User: The target is the bacterial large ribosomal subunit protein bL12, with this sequence: MSKEDILEAIASMSVMEVVELIEAMEEKFGVTAAAAVAAAPAAGGDAGAAAEEQTEFDLVLTSFGEKKVAVIKAVRGMTGQGLKEAKESVESAPTTLKEGLSKDEAEELKKQLEEAGATVEVK

The starting antibody Fv has these heavy and light chains: VH: QVQLVQSGAEVKKPGASVKVSCKASGYTFTSYLIHWVRQAPGQGLEWMGYIWAPDGTAKYNEKFRGKATMTSDTSASTAYMELSSLRSDDTAVYYCAREGDDNYALGYWGQGTTVTVSS VL: DIVMTQSPSTLSASVGDRVTITCKASQDVRGDLAWYQQKPGKAPKLLISDASKLQSGVPSRFSGSGSGTEFTLTISSLQPDDFATYFCQQFYYLPETFGQGTKLEIK

Where does it sit on the target?

Reply: It covers a mostly helical patch where the target's Lys73, Arg76, Lys84 and Lys87 carry positive charge and its Leu83 offers a hydrophobic surface. The heavy chain mainly meets the region around Lys73 and Arg76, and the light chain the region around Leu83 and Lys84. Residues are numbered sequentially along each chain, not by an antibody scheme. Every structure and binding outcome here is a prediction from a modelled interface, not a measurement.

User: What does heavy p.Trp52Lys/light p.Asp32Leu do?

Reply: Computed binding goes down sharply from the start. Heavy Trp52, in CDR-H2, normally lies against target Ala74, Gly77 and Met78 and hydrogen-bonds to Gln112. Light Asp32, in CDR-L1, touches target Leu83 and forms a salt bridge with Lys87. The candidate cannot be placed reliably. Adding positive charge and removing negative charge may both suit this basic patch poorly.

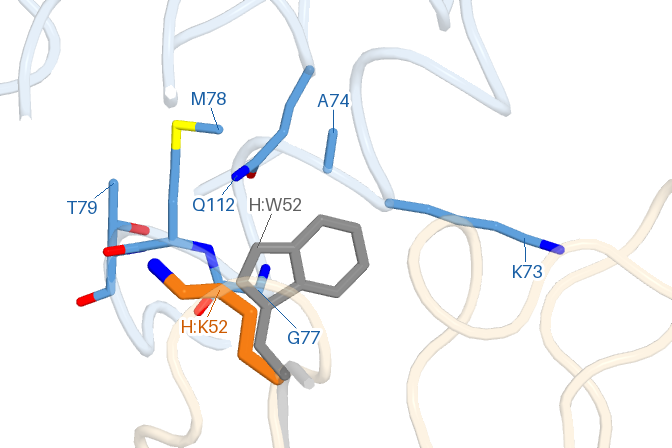
Heavy p.Trp52Lys is laid onto the earlier pose, with the old side chain gray, the new one orange, and target Lys73, Ala74, Gly77, Met78 and Gln112 blue. Dashes in these pictures mark polar contacts in a single prediction; the text goes by what most predictions agree on, which may be fewer bonds.

User: And heavy p.Trp52Gln alone?

Reply: Predicted affinity decreases. Glutamine can hydrogen-bond but lacks the broad ring that rests on the target helix. Lost packing may contribute, though there is no dependable pose to show it.

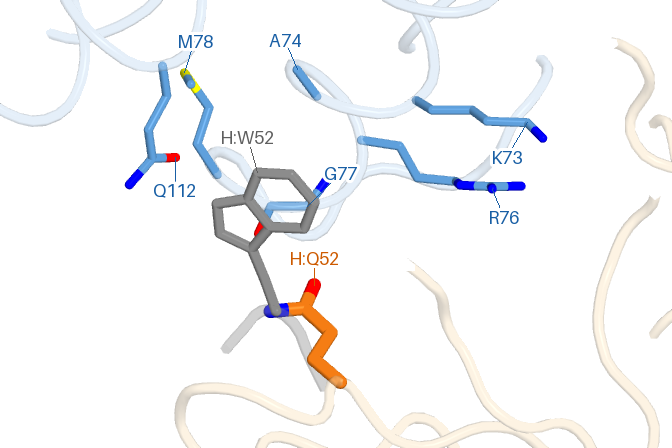
Heavy p.Trp52Gln is shown with target Ala74, Gly77, Met78 and Gln112.

User: What about heavy p.Trp52Asn?

Reply: Computed binding is about unchanged, so the start remains the best design so far. Asparagine trades the ring's contacts for a hydrogen bond to the backbone of target Gly77. Meanwhile, heavy Tyr50 and light Tyr92 lose their bonds to the target backbone at Gln81 and Lys84, and heavy Pro54 leaves target Gln112. The new bond may compensate, with a geometry the longer glutamine perhaps cannot match.

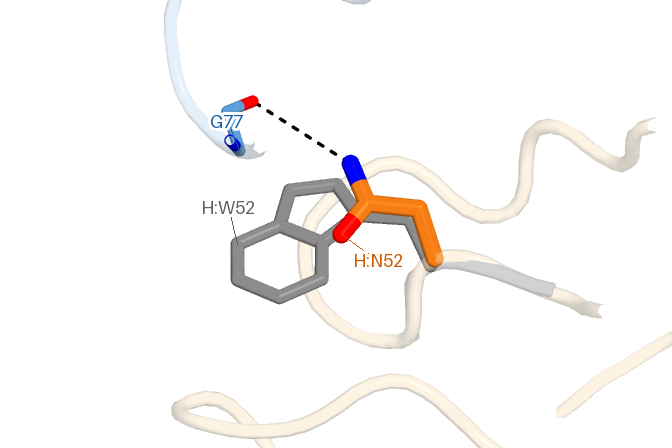
Heavy p.Trp52Asn appears beside target Gly77, with the old binder laid onto the new pose.

User: How does heavy p.Tyr50Glu/p.Glu99Tyr/p.Gly100Tyr fare?

Reply: The modelled interaction gets weaker. Beforehand, heavy Tyr50 bonds to the backbone of target Gln81. In CDR-H3, Glu99 forms salt bridges with target Lys73 and Arg76, and the Gly100 backbone bonds to that lysine. Two bulky rings might crowd this loop, but no reliable pose emerges and the edits cannot be separated.

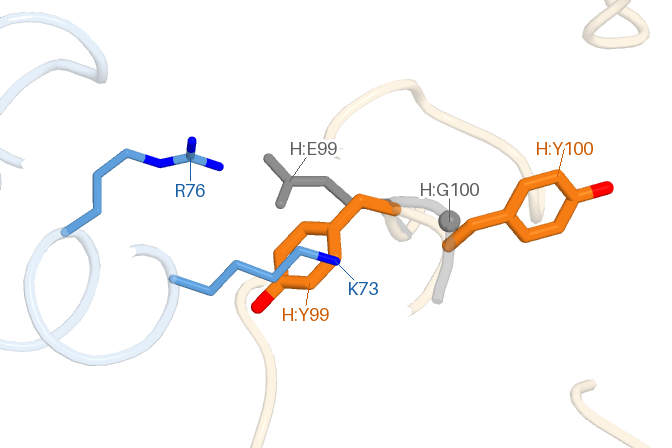
Heavy p.Glu99Tyr/p.Gly100Tyr is laid onto the earlier pose near target Lys73 and Arg76.

User: What happens with heavy p.Trp52Asp?

Reply: It brings a large predicted loss, with no trustworthy pose. Aspartate gives up the ring's packing and, unlike the similarly sized asparagine, cannot donate a hydrogen bond to the backbone of target Gly77. That, or the cost of burying a charge, could explain the difference.

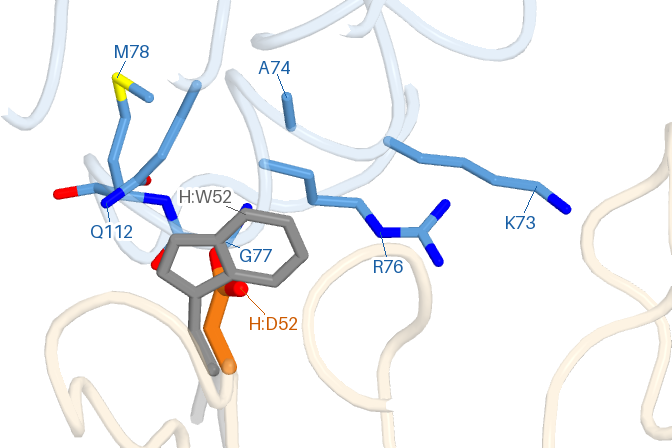
Heavy p.Trp52Asp is overlaid on the earlier pose with target Ala74, Gly77, Met78 and Gln112.

User: And heavy p.Pro54Ala?

Reply: Computed binding goes up sharply, making this the best design so far. Proline in CDR-H2 rests against target Gln112, whereas alanine only grazes it. Heavy Tyr104 also loses contact with target Lys87. These changes do not explain the gain.

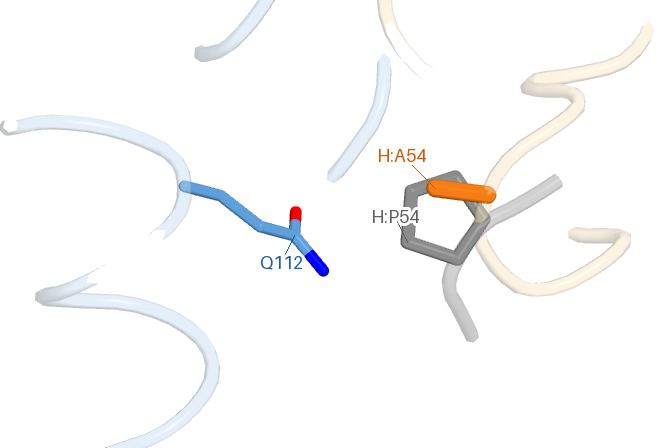
Heavy p.Pro54Ala is shown beside target Gln112.

User: With heavy Ala54 carried forward, what does heavy p.Glu99Leu do?

Reply: Predicted affinity decreases greatly. Leucine touches target Lys73 but cannot replace glutamate's salt bridges to Lys73 and Arg76. Nearby contacts shift, with heavy Leu33 reaching target Gly77 and heavy Trp52 trading target Ala74 for Met78, but this apparently does not make up for the lost charge pairing.

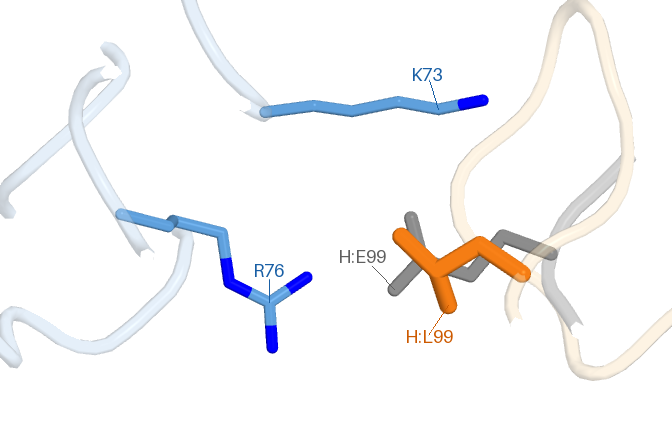
Heavy p.Glu99Leu appears with target Lys73 and Arg76.

User: How about light p.Phe91Ile?

Reply: The modelled interaction stays about level, and the edit is not kept. Either CDR-L3 side chain lies against target Leu83, and heavy Tyr104 regains contact with target Lys87. A hydrophobic side chain without a ring seems sufficient here.

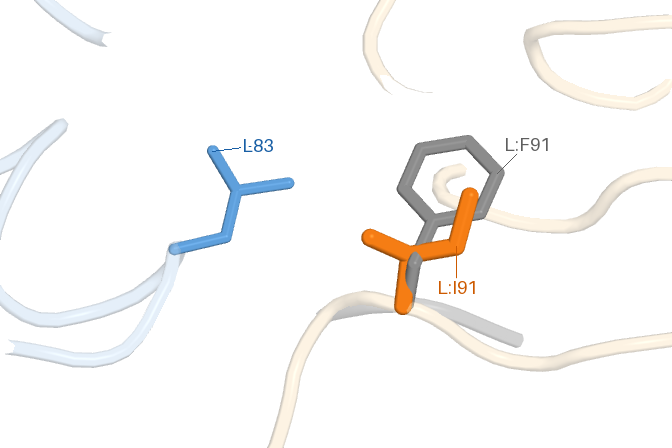
Light p.Phe91Ile is shown beside target Leu83.

User: What comes of heavy p.Trp52Leu/light p.Tyr92Glu?

Reply: This candidate is far less likely to bind, by the model. In the best design so far, heavy Trp52 covers target Lys73, Ala74 and Gly77, while light Tyr92 lies along target Lys84 and bonds to it backbone to backbone. Losing both rings may remove too much packing, but the new placement is too uncertain to tell.

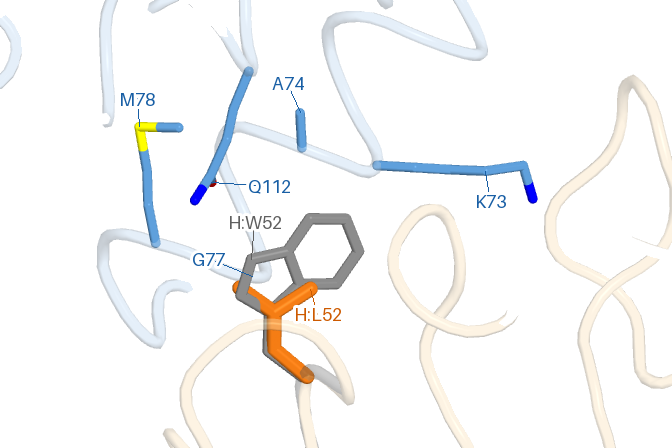
Heavy p.Trp52Leu is laid onto the earlier pose near target Lys73, Ala74 and Gly77.

User: And heavy p.His35Phe/heavy p.Tyr104Arg/light p.Phe91Trp?

Reply: Computed binding goes down steeply. Before the edits, heavy His35 in CDR-H1 just brushes target Arg76, heavy Tyr104 in CDR-H3 spans target Val69, Ile72, Lys73 and Leu83, and light Phe91 also meets that leucine. Arginine might be repelled and the larger rings might crowd the site, but no convincing pose is available to check either idea.

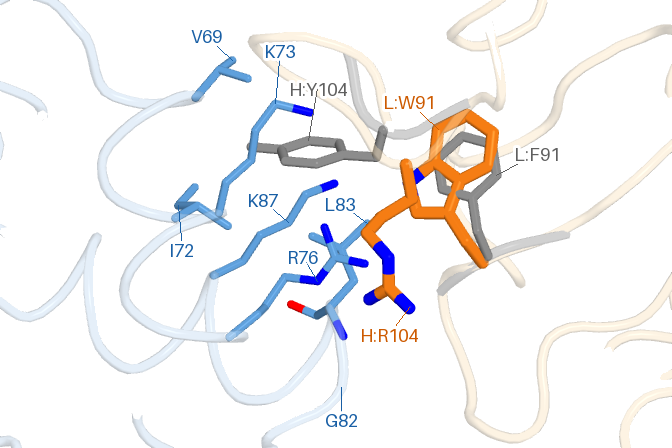
Heavy p.Tyr104Arg/light p.Phe91Trp is overlaid on the earlier pose with target Val69, Ile72, Lys73, Arg76 and Leu83.

User: What does heavy p.Tyr104Ser do alone?

Reply: The modelled interaction gets much weaker. Serine keeps contact with target Leu83 and adds a hydrogen bond to Arg76, but no longer reaches Val69, Ile72 or Lys73. In this background, the new bond seems a poor exchange for the ring's packing.

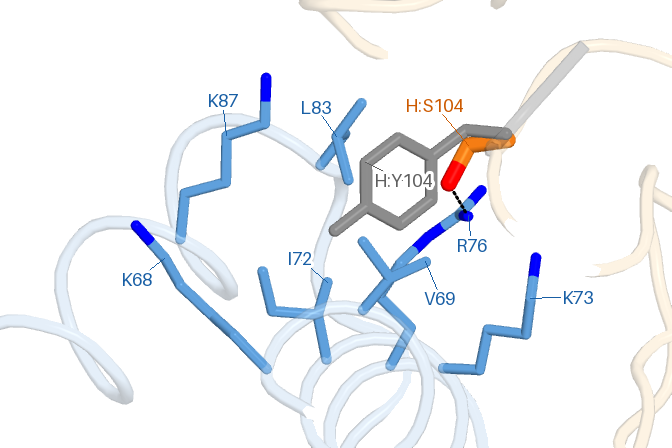
Heavy p.Tyr104Ser is shown among target Val69, Ile72, Lys73, Arg76 and Leu83.

User: And light p.Tyr92Gly?

Reply: Predicted affinity decreases. The backbone bond to target Lys84 survives, but the packing against it disappears. Light Arg30 now sits near that lysine, positive beside positive, and light Asp32 stops touching target Leu83, although heavy Tyr104 reaches target Lys87. The ring at light 92 probably helps seat this edge of the interface.

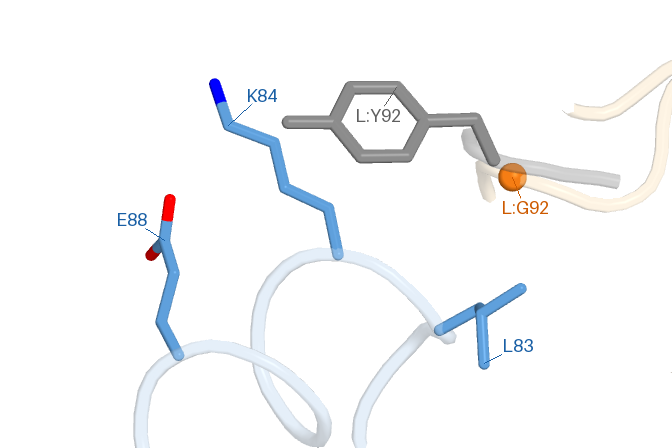
Light p.Tyr92Gly appears with target Leu83, Lys84 and Glu88.

User: How does heavy p.Thr57Asn/heavy p.Tyr104Asn/light p.Phe91Ile fare?

Reply: It gives a predicted gain, and all three edits are carried forward. Heavy Thr57 in CDR-H2 hardly reaches target Gly77, whereas Asn57 hydrogen-bonds to its backbone. Heavy Asn104 gives up the ring's wider packing, bonds to target Arg76 and, like light Ile91, touches target Leu83.

Serine makes the same contacts at heavy 104 with a large predicted loss, and light Ile91 alone is about neutral. The Asn57 bond is therefore a plausible contributor, but no candidate isolates it.

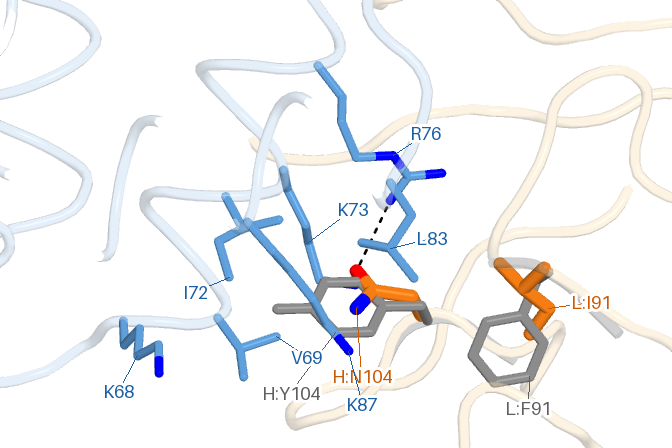
Heavy p.Tyr104Asn/light p.Phe91Ile is shown with target Val69, Ile72, Lys73, Arg76 and Leu83.

User: What about heavy p.Leu33Gly/light p.Tyr92Asn?

Reply: By the model, binding becomes much less likely. Heavy Leu33 in CDR-H1 leans on target Arg76, while glycine makes no lasting contact. Light Asn92 still meets target Lys84 and adds a backbone bond to Leu83, and light Arg30 pairs with target Glu88. However, heavy Tyr50 and Asn104 lose their hydrogen bonds to target Gln81 and Arg76. Lost support around that arginine may outweigh the additions, though either edit could be responsible.

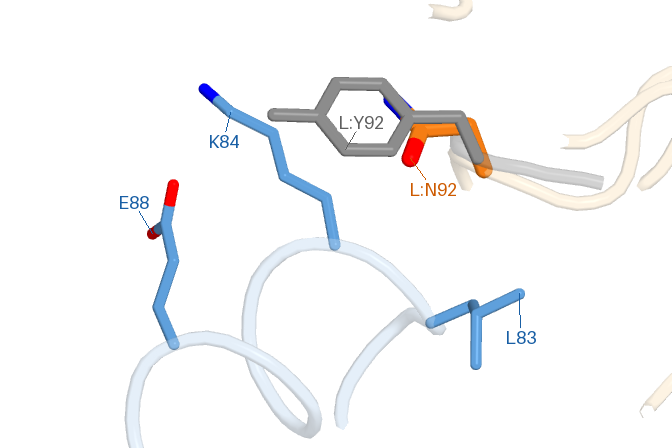
Light p.Tyr92Asn is shown near target Leu83, Lys84 and Glu88.

User: And heavy p.Tyr32Glu/p.Ala54Pro?

Reply: Predicted affinity increases, and both edits are kept. Heavy Glu32 in CDR-H1 touches target Lys73 as tyrosine does and adds a salt bridge, while heavy Pro54 restores fuller contact with target Gln112. Heavy Lys59 also reaches target Gly80.

In exchange, target Lys73 loses its links to heavy Glu99 and Asn103 and lies near the like charge of heavy Arg98, and heavy Asn104 loses its bond to target Arg76. The new salt bridge may drive the gain, since the earlier single edit favors alanine over proline, but Glu32 is not assessed alone.

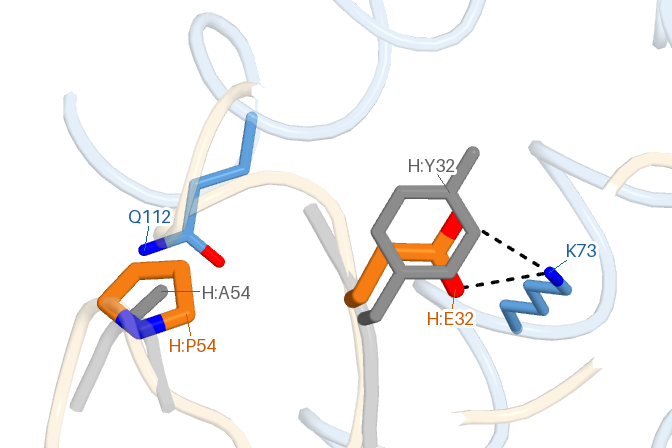
Heavy p.Tyr32Glu/p.Ala54Pro appears with target Lys73 and Gln112.

User: What does heavy p.Trp52Asp/heavy p.Asn104Phe/light p.Ile91Tyr do?

Reply: Computed binding goes down a long way, so the edits are dropped. They remove the heavy Trp52 ring from target Lys73, Ala74, Gly77 and Gln112, and enlarge both heavy 104 and light 91 beside target Leu83. No reliable pose results. The outcome agrees with heavy Asp52 alone, though crowding may also contribute.

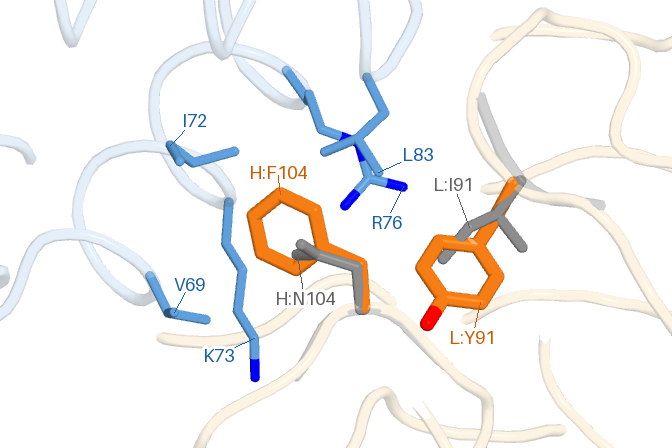
Heavy p.Asn104Phe/light p.Ile91Tyr is laid onto the earlier pose with target Val69, Ile72, Lys73, Arg76 and Leu83.

User: Which design comes out best overall?

Reply: It is the one carrying heavy p.Tyr32Glu/p.Thr57Asn/p.Tyr104Asn and light p.Phe91Ile, with heavy 54 back at proline. Its predicted binding is far stronger than that of the start.

Its sequence is: VH: QVQLVQSGAEVKKPGASVKVSCKASGYTFTSELIHWVRQAPGQGLEWMGYIWAPDGNAKYNEKFRGKATMTSDTSASTAYMELSSLRSDDTAVYYCAREGDDNNALGYWGQGTTVTVSS VL: DIVMTQSPSTLSASVGDRVTITCKASQDVRGDLAWYQQKPGKAPKLLISDASKLQSGVPSRFSGSGSGTEFTLTISSLQPDDFATYFCQQIYYLPETFGQGTKLEIK

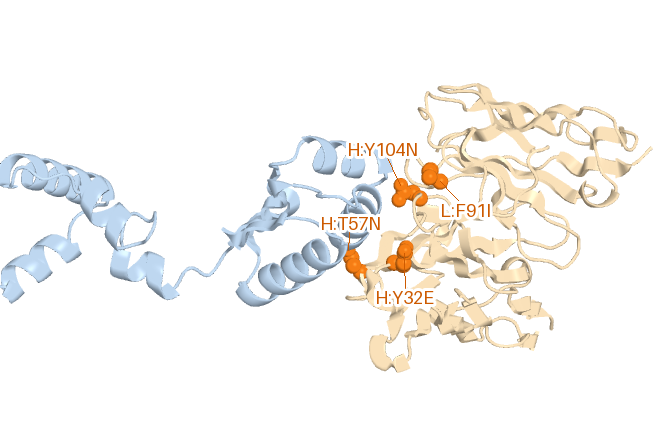
The whole final complex shows the target in pale blue and the binder in pale orange, with side chains that differ from the start as orange spheres.

User: What does this target want from a binder?

Reply: The predictions favor acidic side chains facing its positive charges: heavy Glu32 at target Lys73, heavy Glu99 and light Glu96 at target Arg76, and light Asp32 at target Lys87. They favor packing around those pairs, with heavy Leu33 on target Arg76, isoleucine or phenylalanine at light 91 on target Leu83, and light Tyr92 and Tyr93 along target Lys84.

Near target Gly77 and Gln81, the favored design uses heavy Asn57 and Tyr50 to hydrogen-bond to the backbone. Heavy 52 accepts tryptophan or asparagine. Heavy 54 favors alanine as a single edit, although the best combination has proline, and heavy 104 accommodates tyrosine or, with accompanying edits, asparagine.

The predictions argue most directly against aspartate or glutamine at heavy 52, leucine in place of the acid at heavy 99, serine at heavy 104 and glycine at light 92. Combinations that add positive charge or several bulky rings at this site also bring predicted losses.